The starting design is a 118-residue nanobody directed against a bacterial Mth938-like domain-containing protein. Both chains are numbered sequentially, not by an antibody convention.

Target: MLQLESIKDAYSFHSYDKHSAKLIKPDNNVHTNHSTENDLIEISSTTMIYKNVLKSDNLPASFNEFNEQCIENLLEYDAEIFLIGTGSSSRFPDKSILQYIAGNKLSIDFMDTGAASRTYNILTGEYRKVAVLIFFK

Starting nanobody: QVQLVESGGGLVQPGGSLRLSCVDSRSGVSYLLMNWYRQAPGKERELVAALILSSYTKYADSVKGRFTISRDNAKNTVYLQMRDLKPEDTAVYYCNLFDFDNGEYSPWGQGTQVTVSS

Structure prediction before any mutation:
């Protein structure tokens, strides 16, 4: 058996496509079979994920609307690594946002959502504290 | 054929310094995690330092403040700068890189011996 299945205390990505992703719920009861292995939930709108927290309200619908508030909200989490999934292709935020990041010496990594999903799974499987903001558009 | 080559080890007195290098002969490989491990005789291999994505670093408590992990993308090389070396740092040091595209860690190399004599 993998280490605690590496995903028991955090959401993990089961699968994804360009419009949605399916997440495996964190298991509250590590040593029982009271819940099904396939406790999946589907997300299809912008979602922030950190450990057992999943939040989709008050987030921009598309990456084109990514702004400083998104950054500030993400940084409130007690994570060591911050990822942004930019949708079906890798994109850069507006130059003003890049200047904001640089000026405040922030470490935030942008990559397409598929890459972000895989990165999140790998790093949480290594017991890292990772917060990810996933866009589909 | 070994795809990672560790070098830079040697015999050093306590308090000394060494810089280890890990060179991957392949080009264009995207690494997600870049780790240095060490294995002392009779002990299990242990993580010493990690570089994650572009800038996130983590160190074992025993080396924090003395060791620094870094990379040079142009040379496709990962470094471990070791300062204030102690006898307990004596071990074979291995690098281990996670290939993002393959979804796997690289095979282990032969390592480089670091010996800190009292």
């Amino acid at each position: 058996m993998l280490q605690l299945e590496s995903i028991k205390d955090a959401y993990s990505f089961h699968s994804y496509d360009k419009h949605s992703a399916k997440l495996i719920k964190p298991d509250n009861n590590v040593h029982t079979n009271h819940s099904t292995e396939n406790d999946l939930i589907e997300i299809s709108s912008t979602t922030m994920i950190y450990k057992n927290v999943l939040k989709s309200d008050n987030l921009p619908a598309s990456f084109n609307e990514f702004n400083e508030q998104c950054i500030e909200n993400l940084l409130e989490y007690d994570a060591e690594i911050f990822l942004i999934g930019t949708g079906s292709s890798s994109r850069f935020p507006d130059k003003s946002i890049l200047q904001y990041i640089a000026g405040n010496k922030l470490s935030i990594d942008f990559m397409d959502t598929g890459a972000a999903s895989r990165t999140y799974n790998i790093l949480t499987g290594e017991y890292r504290k990772v917060a990810v903001l996933i866009f589909f558009k | 054929q070994v795809q990672l080559v560790e070098s830079g080890g040697g015999l050093v007195q306590p308090g000394g310094s060494l810089r280890l290098s890990c060179v991957d002969s392949r080009s264009g490989v995207s690494y997600l995690l870049m780790n240095w491990y060490r294995q002392a005789p009779g002990k299990e291999r242990e993580l010493v330092a990690a570089l994650i994505l572009s800038s996130y670093t983590k160190y074992a408590d025993s080396v924090k403040g003395r060791f620094t992990i870094s990379r040079d993308n142009a040379k496709n090389t990962v470094y471990l700068q070791m300062r204030d070396l102690k006898p307990e740092d004596t071990a074979v040091y291995y690098c281990n890189l996670f290939d993002f595209d393959n979804g796997e860690y690289s095979p282990w190399g032969q390592g480089t011996q670091v010996t800190v004599s009292s």

All structures and outcomes here are computed, and none comes from an assay.

The nanobody sits against a target helix and the neighboring strands and loops. In CDR1, L32 lies on the helix at T119 and I122, and L33 at L123 and E126. In CDR2, I52 nestles among the target's I81, L123 and R128, while L53 rests on D109 and S54 hydrogen-bonds to it. Y56 covers E80, I81 and S107 and hydrogen-bonds to D109 and the backbone of F82 and S107. K58 is near the target's R128, which is also positive. CDR3 returns to the helix, with F98 on I122, F100 on A115 and R118, and Y105 hydrogen-bonded to E126.

Each trial makes substitutions in the nanobody and is compared with the parent, the best design up to that point.

Trial 1 makes L32F and F100Y, and the variant is predicted to bind more weakly than the parent. Both positions face the helix and both grow, by a ring and a hydroxyl respectively. The variant has no reliable placement on the target, so crowding is only a conjecture.

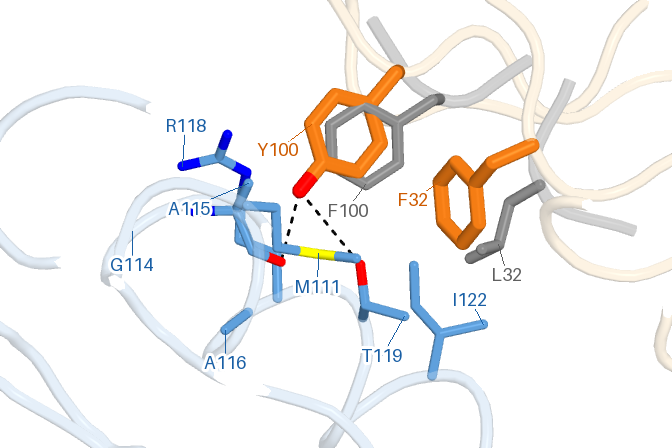
L32F and F100Y near target A115, R118, T119 and I122, with old side chains gray, new ones orange and target residues blue. Each close-up shows one of several predicted models, with close polar atoms joined by dashes; the description keeps to bonds found in a majority of the models.

Trial 2 introduces L32I and Y56V, after which predicted binding is enhanced. I32 keeps I122 but leaves T119, and the small V56 gives up the tyrosine's hydrogen bonds, only grazing E80, I81 and S107. Elsewhere, L53 gains T119 and L123, and K58 no longer sits close to R128. Better packing and less repulsion may outweigh the losses. This variant becomes the parent.

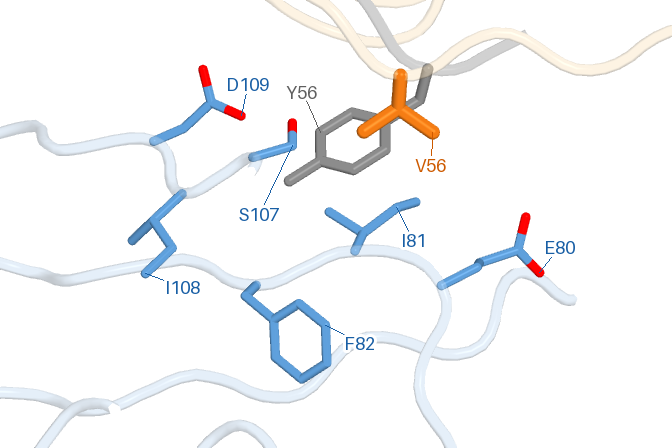
Y56V beside target E80, I81, S107 and D109.

In trial 3, I52L with F98W is predicted to strongly disfavor complex formation. No dependable binding arrangement emerges. Leucine shifts the branch point of the side chain fitted among I81, L123 and R128, and tryptophan adds bulk over I122. Either could spoil a close fit.

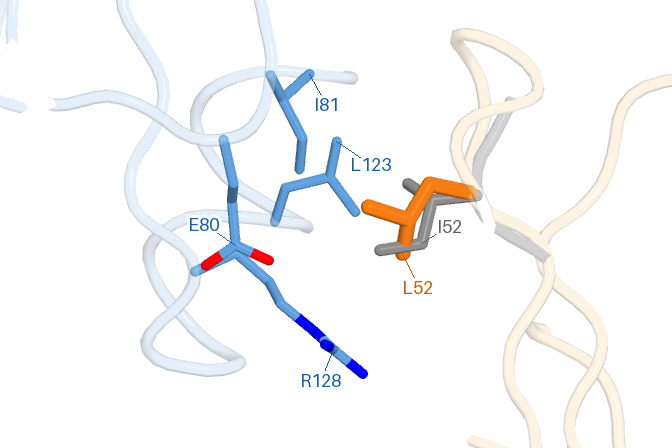
I52L, overlaid on the parent's pose, near target I81, L123 and R128.

Trial 4 pairs I52Q with Y105H, giving a binder predicted to be far looser than the parent. Its position on the target is uncertain. Glutamine brings a polar amide to a largely nonpolar site, and histidine may be too short to preserve Y105's hydrogen bond to E126.

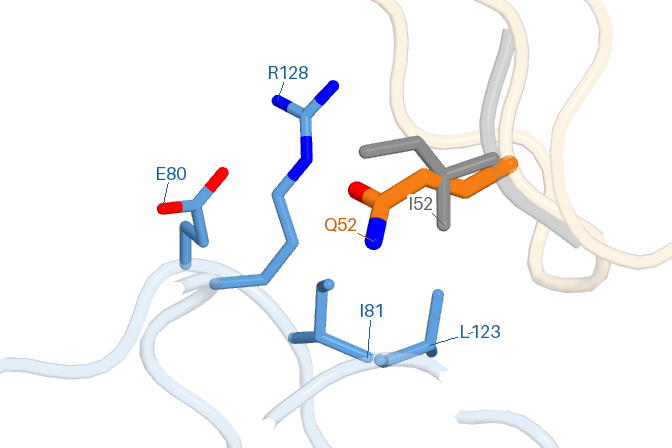
I52Q, overlaid on the parent's pose, among target I81, L123 and R128.

Trial 5 makes L53S and F98G, and the variant is expected to bind much more weakly. It finds no convincing pose. The substitutions strip away carbon that lay against D109, T119 and L123 on one side and I122 on the other, probably leaving too little nonpolar contact.

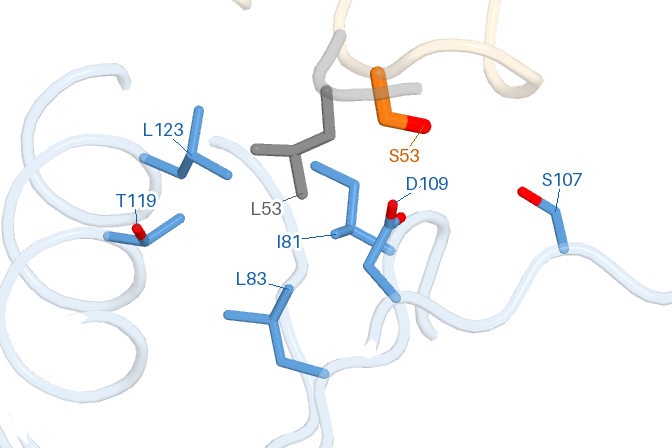
L53S, overlaid on the parent's pose, near target D109, T119 and L123.

Following F98L and F100L in trial 6, modelled binding is reduced. L98 still meets I122, but L100 touches T119 instead of A115 and R118. Although I32 gains L123, L33 loses E126 and L53 loses L123. Two leucines may cover the helix less well than two rings.

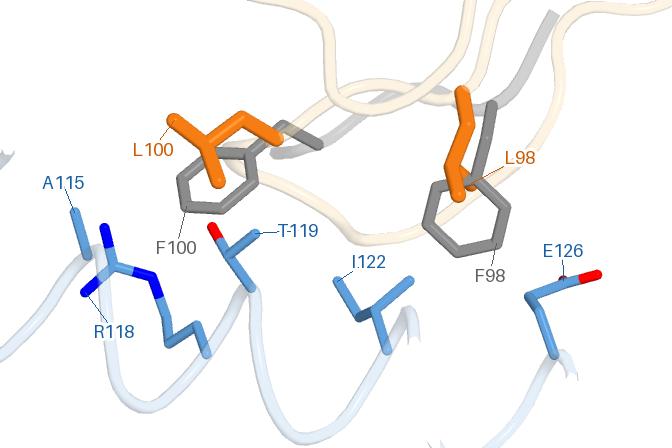
F98L and F100L along target A115, R118, T119 and I122.

In trial 7, L33G with K58S is predicted to strongly disfavor the complex. In the parent, L33 leans on E126 and K58 forms a salt bridge with E80. Glycine and serine can supply neither interaction, which may be why the variant cannot be placed with confidence.

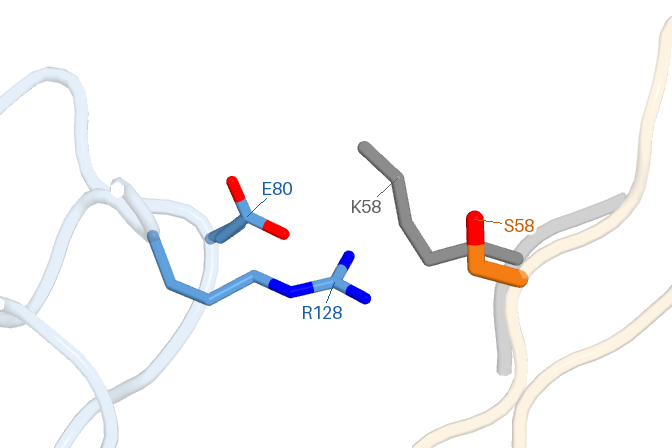
K58S, overlaid on the parent's pose, near target E80 and R128.

Trial 8 combines L33I and V56F, giving a binder predicted to be far tighter than the parent. I33 adds L123 to its contact with E126, and F56 lies against E80 and I81, which valine only brushed. The added nonpolar contact plausibly more than repays the loss of K58's salt bridge, though the two contributions cannot be separated. Both substitutions are carried forward.

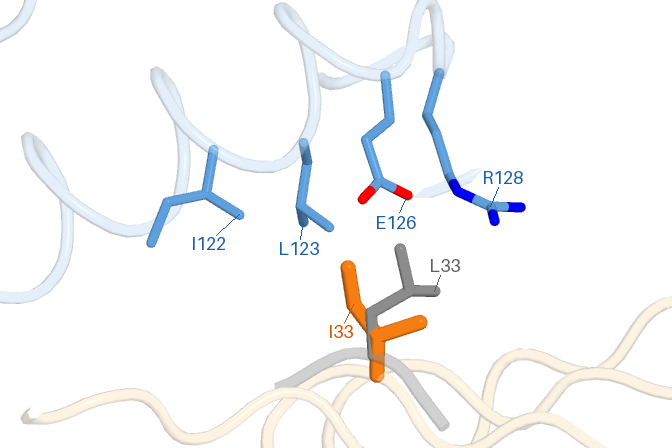
L33I beside target L123 and E126.

Trial 9 makes F100M and G103W in CDR3, and the variant is predicted to bind about as well as the parent. The parent's F100 spans A115, R118, T119 and I122, with a backbone hydrogen bond to R118. M100 instead reaches the strand residue M111, while W103 meets R118 where glycine made no lasting contact. I32 trades I122 for T119 and L123, and L53 loses L123. Gains and losses appear to cancel, and the parent stays.

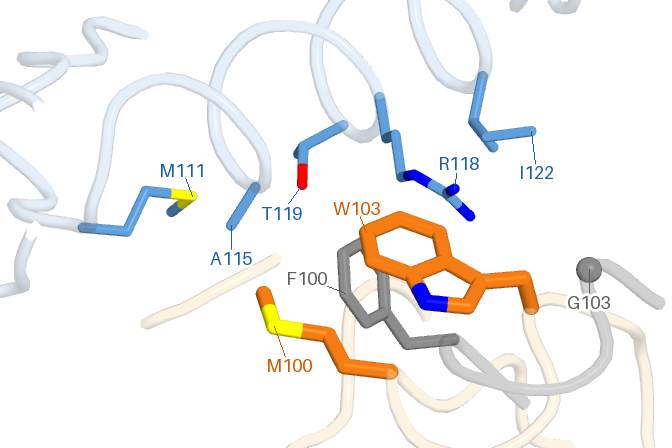
F100M and G103W near target M111 and R118.

With F98I, F100M and G103W together in trial 10, predicted binding is enhanced. I98 keeps the contact with I122 and M100 again reaches M111, but W103 now spreads across A115, R118 and I122. I32 moves from I122 to L123, which L53 leaves. Only F98I distinguishes this variant from the previous one, so it makes the difference in this setting, perhaps by leaving the tryptophan room to settle on the helix. All three substitutions enter the parent.

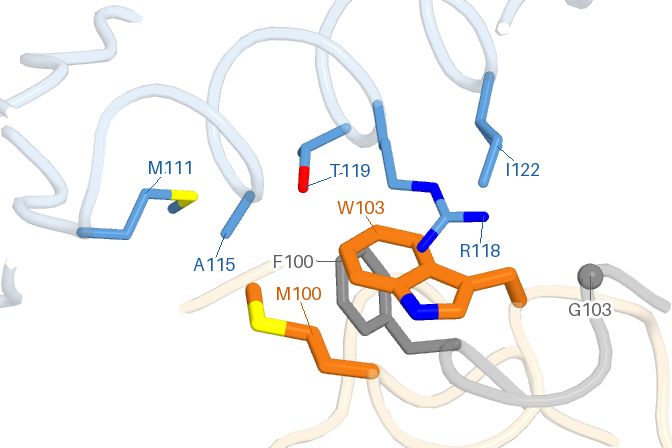
F100M and G103W against target M111, A115, R118 and I122.

In trial 11, I98L with W103G is predicted to strongly disfavor complex formation. L98 retains I122, but G103 scarcely reaches the helix and M100 loses M111. New contacts from I32 and I33 do not compensate. Removal of the broad tryptophan ring is the likelier cause, although it is not tested alone.

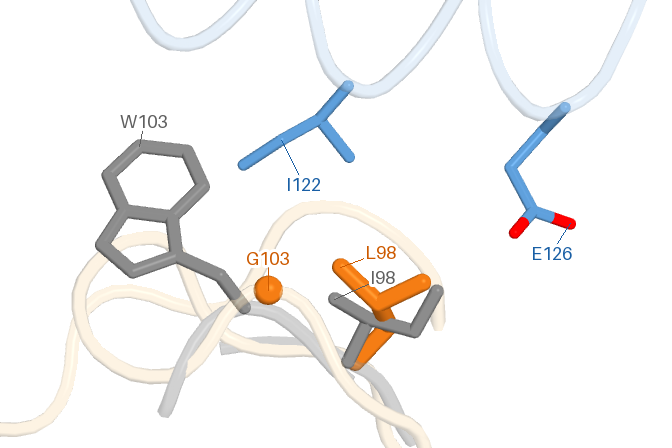
W103G and I98L near target I122 and E126, with the parent overlaid on the variant's pose.

Trial 12 pairs F56Y with I98V, giving a binder expected to be looser than the parent. Y56 lies on E80 and I81 as phenylalanine does, without regaining the starting design's hydrogen bonds. V98, one carbon shorter than isoleucine, almost loses I122, which may account for the decline.

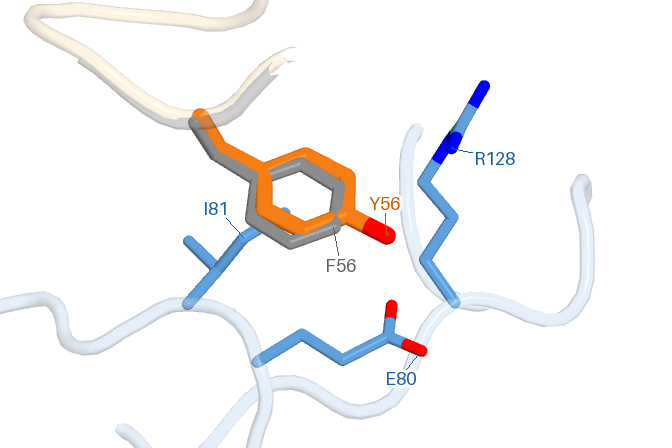
F56Y beside target E80 and I81.

Trial 13 makes I52F, L53Q and W103E, and the variant is predicted to bind much more weakly. No trustworthy pose is found. Phenylalanine may overfill the site between I81 and L123, and glutamine replaces nonpolar contact with D109 and T119. Glutamate could in principle pair with R118, but cannot cover A115 and I122 as tryptophan does.

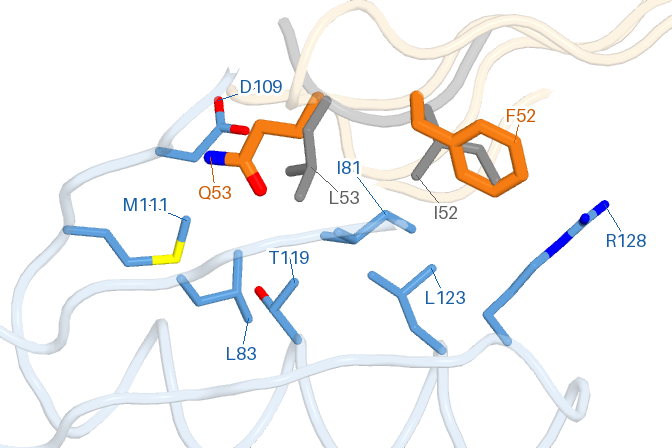
I52F and L53Q, overlaid on the parent's pose, near target I81, D109, T119 and L123.

Following I33L, F56Y and W103G in trial 14, modelled binding is greatly reduced. All three restore starting residues, yet the variant has no well-defined position on the target. They alter the contacts with L123, with E80 and I81, and with the helix around R118. M100 may depend on W103 to cover the surface that F100 once occupied.

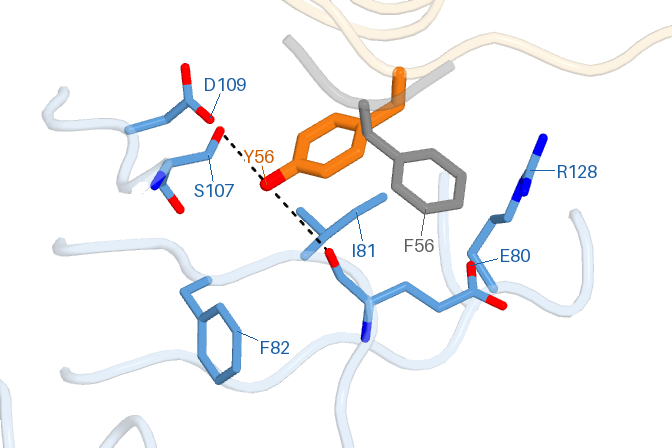
F56Y near target E80, I81 and D109.

In trial 15, L53F with I98F is predicted to strongly disfavor the complex, and no reliable pose results. A ring may not fit between D109 and T119. Phenylalanine at 98 was tolerated in earlier parents and alongside W103 in trial 9, so it is unlikely to explain so large a fall alone.

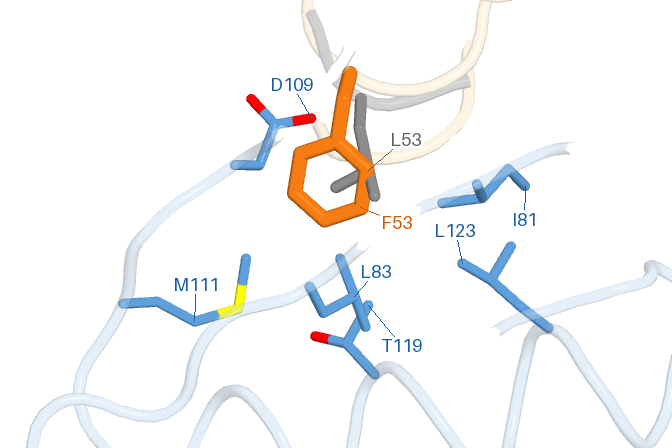
L53F, overlaid on the parent's pose, near target D109 and T119.

Trial 16 combines I33F and M100L, giving a binder predicted to be far looser than the parent. The ring may crowd L123, and leucine may lack methionine's flexible reach to M111. With the variant's placement unresolved, neither explanation can be checked.

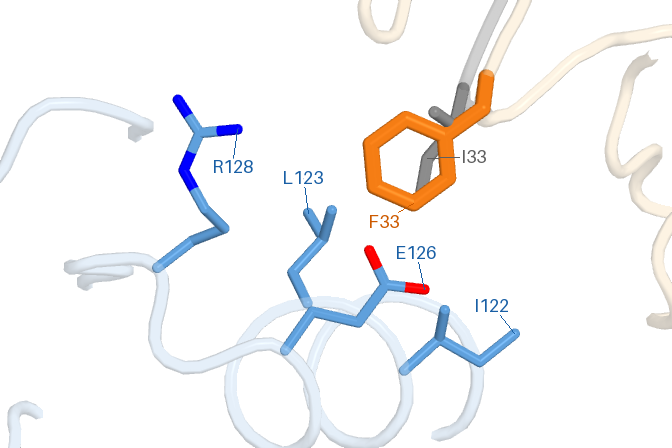
I33F near target I122, L123 and E126.

Trial 17 makes I32M and F56K, and the variant is expected to bind much more weakly. M32 touches T119 and I122 instead of L123. K56 hydrogen-bonds to the backbone of E80 but does not reproduce the ring's packing, and I52 also loses I81. Uncovering this nonpolar strand residue probably costs more than the hydrogen bond returns.

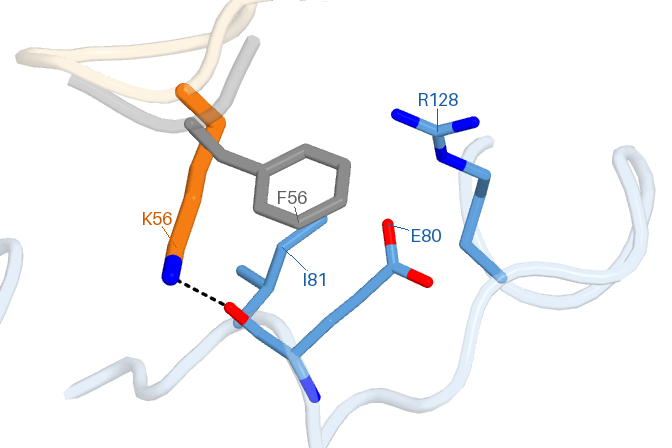
F56K beside target E80 and I81.

The best design overall is that of trial 10. It carries L32I, L33I, Y56F, F98I, F100M and G103W, has a confidently modelled interface, and is predicted to bind far better than the starting nanobody.

Final nanobody: QVQLVESGGGLVQPGGSLRLSCVDSRSGVSYIIMNWYRQAPGKERELVAALILSSFTKYADSVKGRFTISRDNAKNTVYLQMRDLKPEDTAVYYCNLIDMDNWEYSPWGQGTQVTVSS

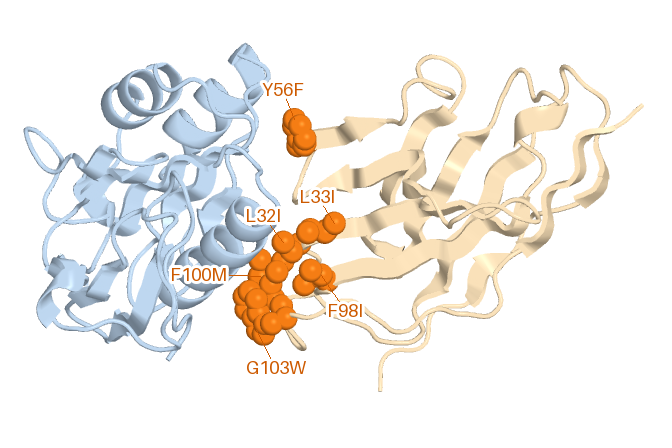
The final complex, with the target pale blue, the nanobody pale orange and the side chains that differ from the start as orange spheres.

The predictions favor a closely fitted, mostly nonpolar surface that spans the target's helix and adjacent strands. On the helix, they favor isoleucines at binder positions 32 and 33 against L123, isoleucine at 98 against I122, and a broad tryptophan at 103 over A115, R118 and I122. Toward the strands, they favor flexible M100 on M111, I52 among I81, L123 and R128, L53 between D109 and T119, and a phenylalanine ring at 56 over E80 and I81. Hydrogen bonds complete the interface, from binder S54 to D109, S55 to S107 and Y105 to E126. K58 again lies near R128, a like-charge contact that the best design tolerates.

The changes to avoid are polar or charged replacements at 52, 53, 56 and 103, aromatic rings at 32, 33, 52 and 53, and trimming 33, 98 or 103 to glycine. Every trial changes several residues at once, so these preferences are best supported as combinations, and only the benefit of F98I alongside M100 and W103 is isolated.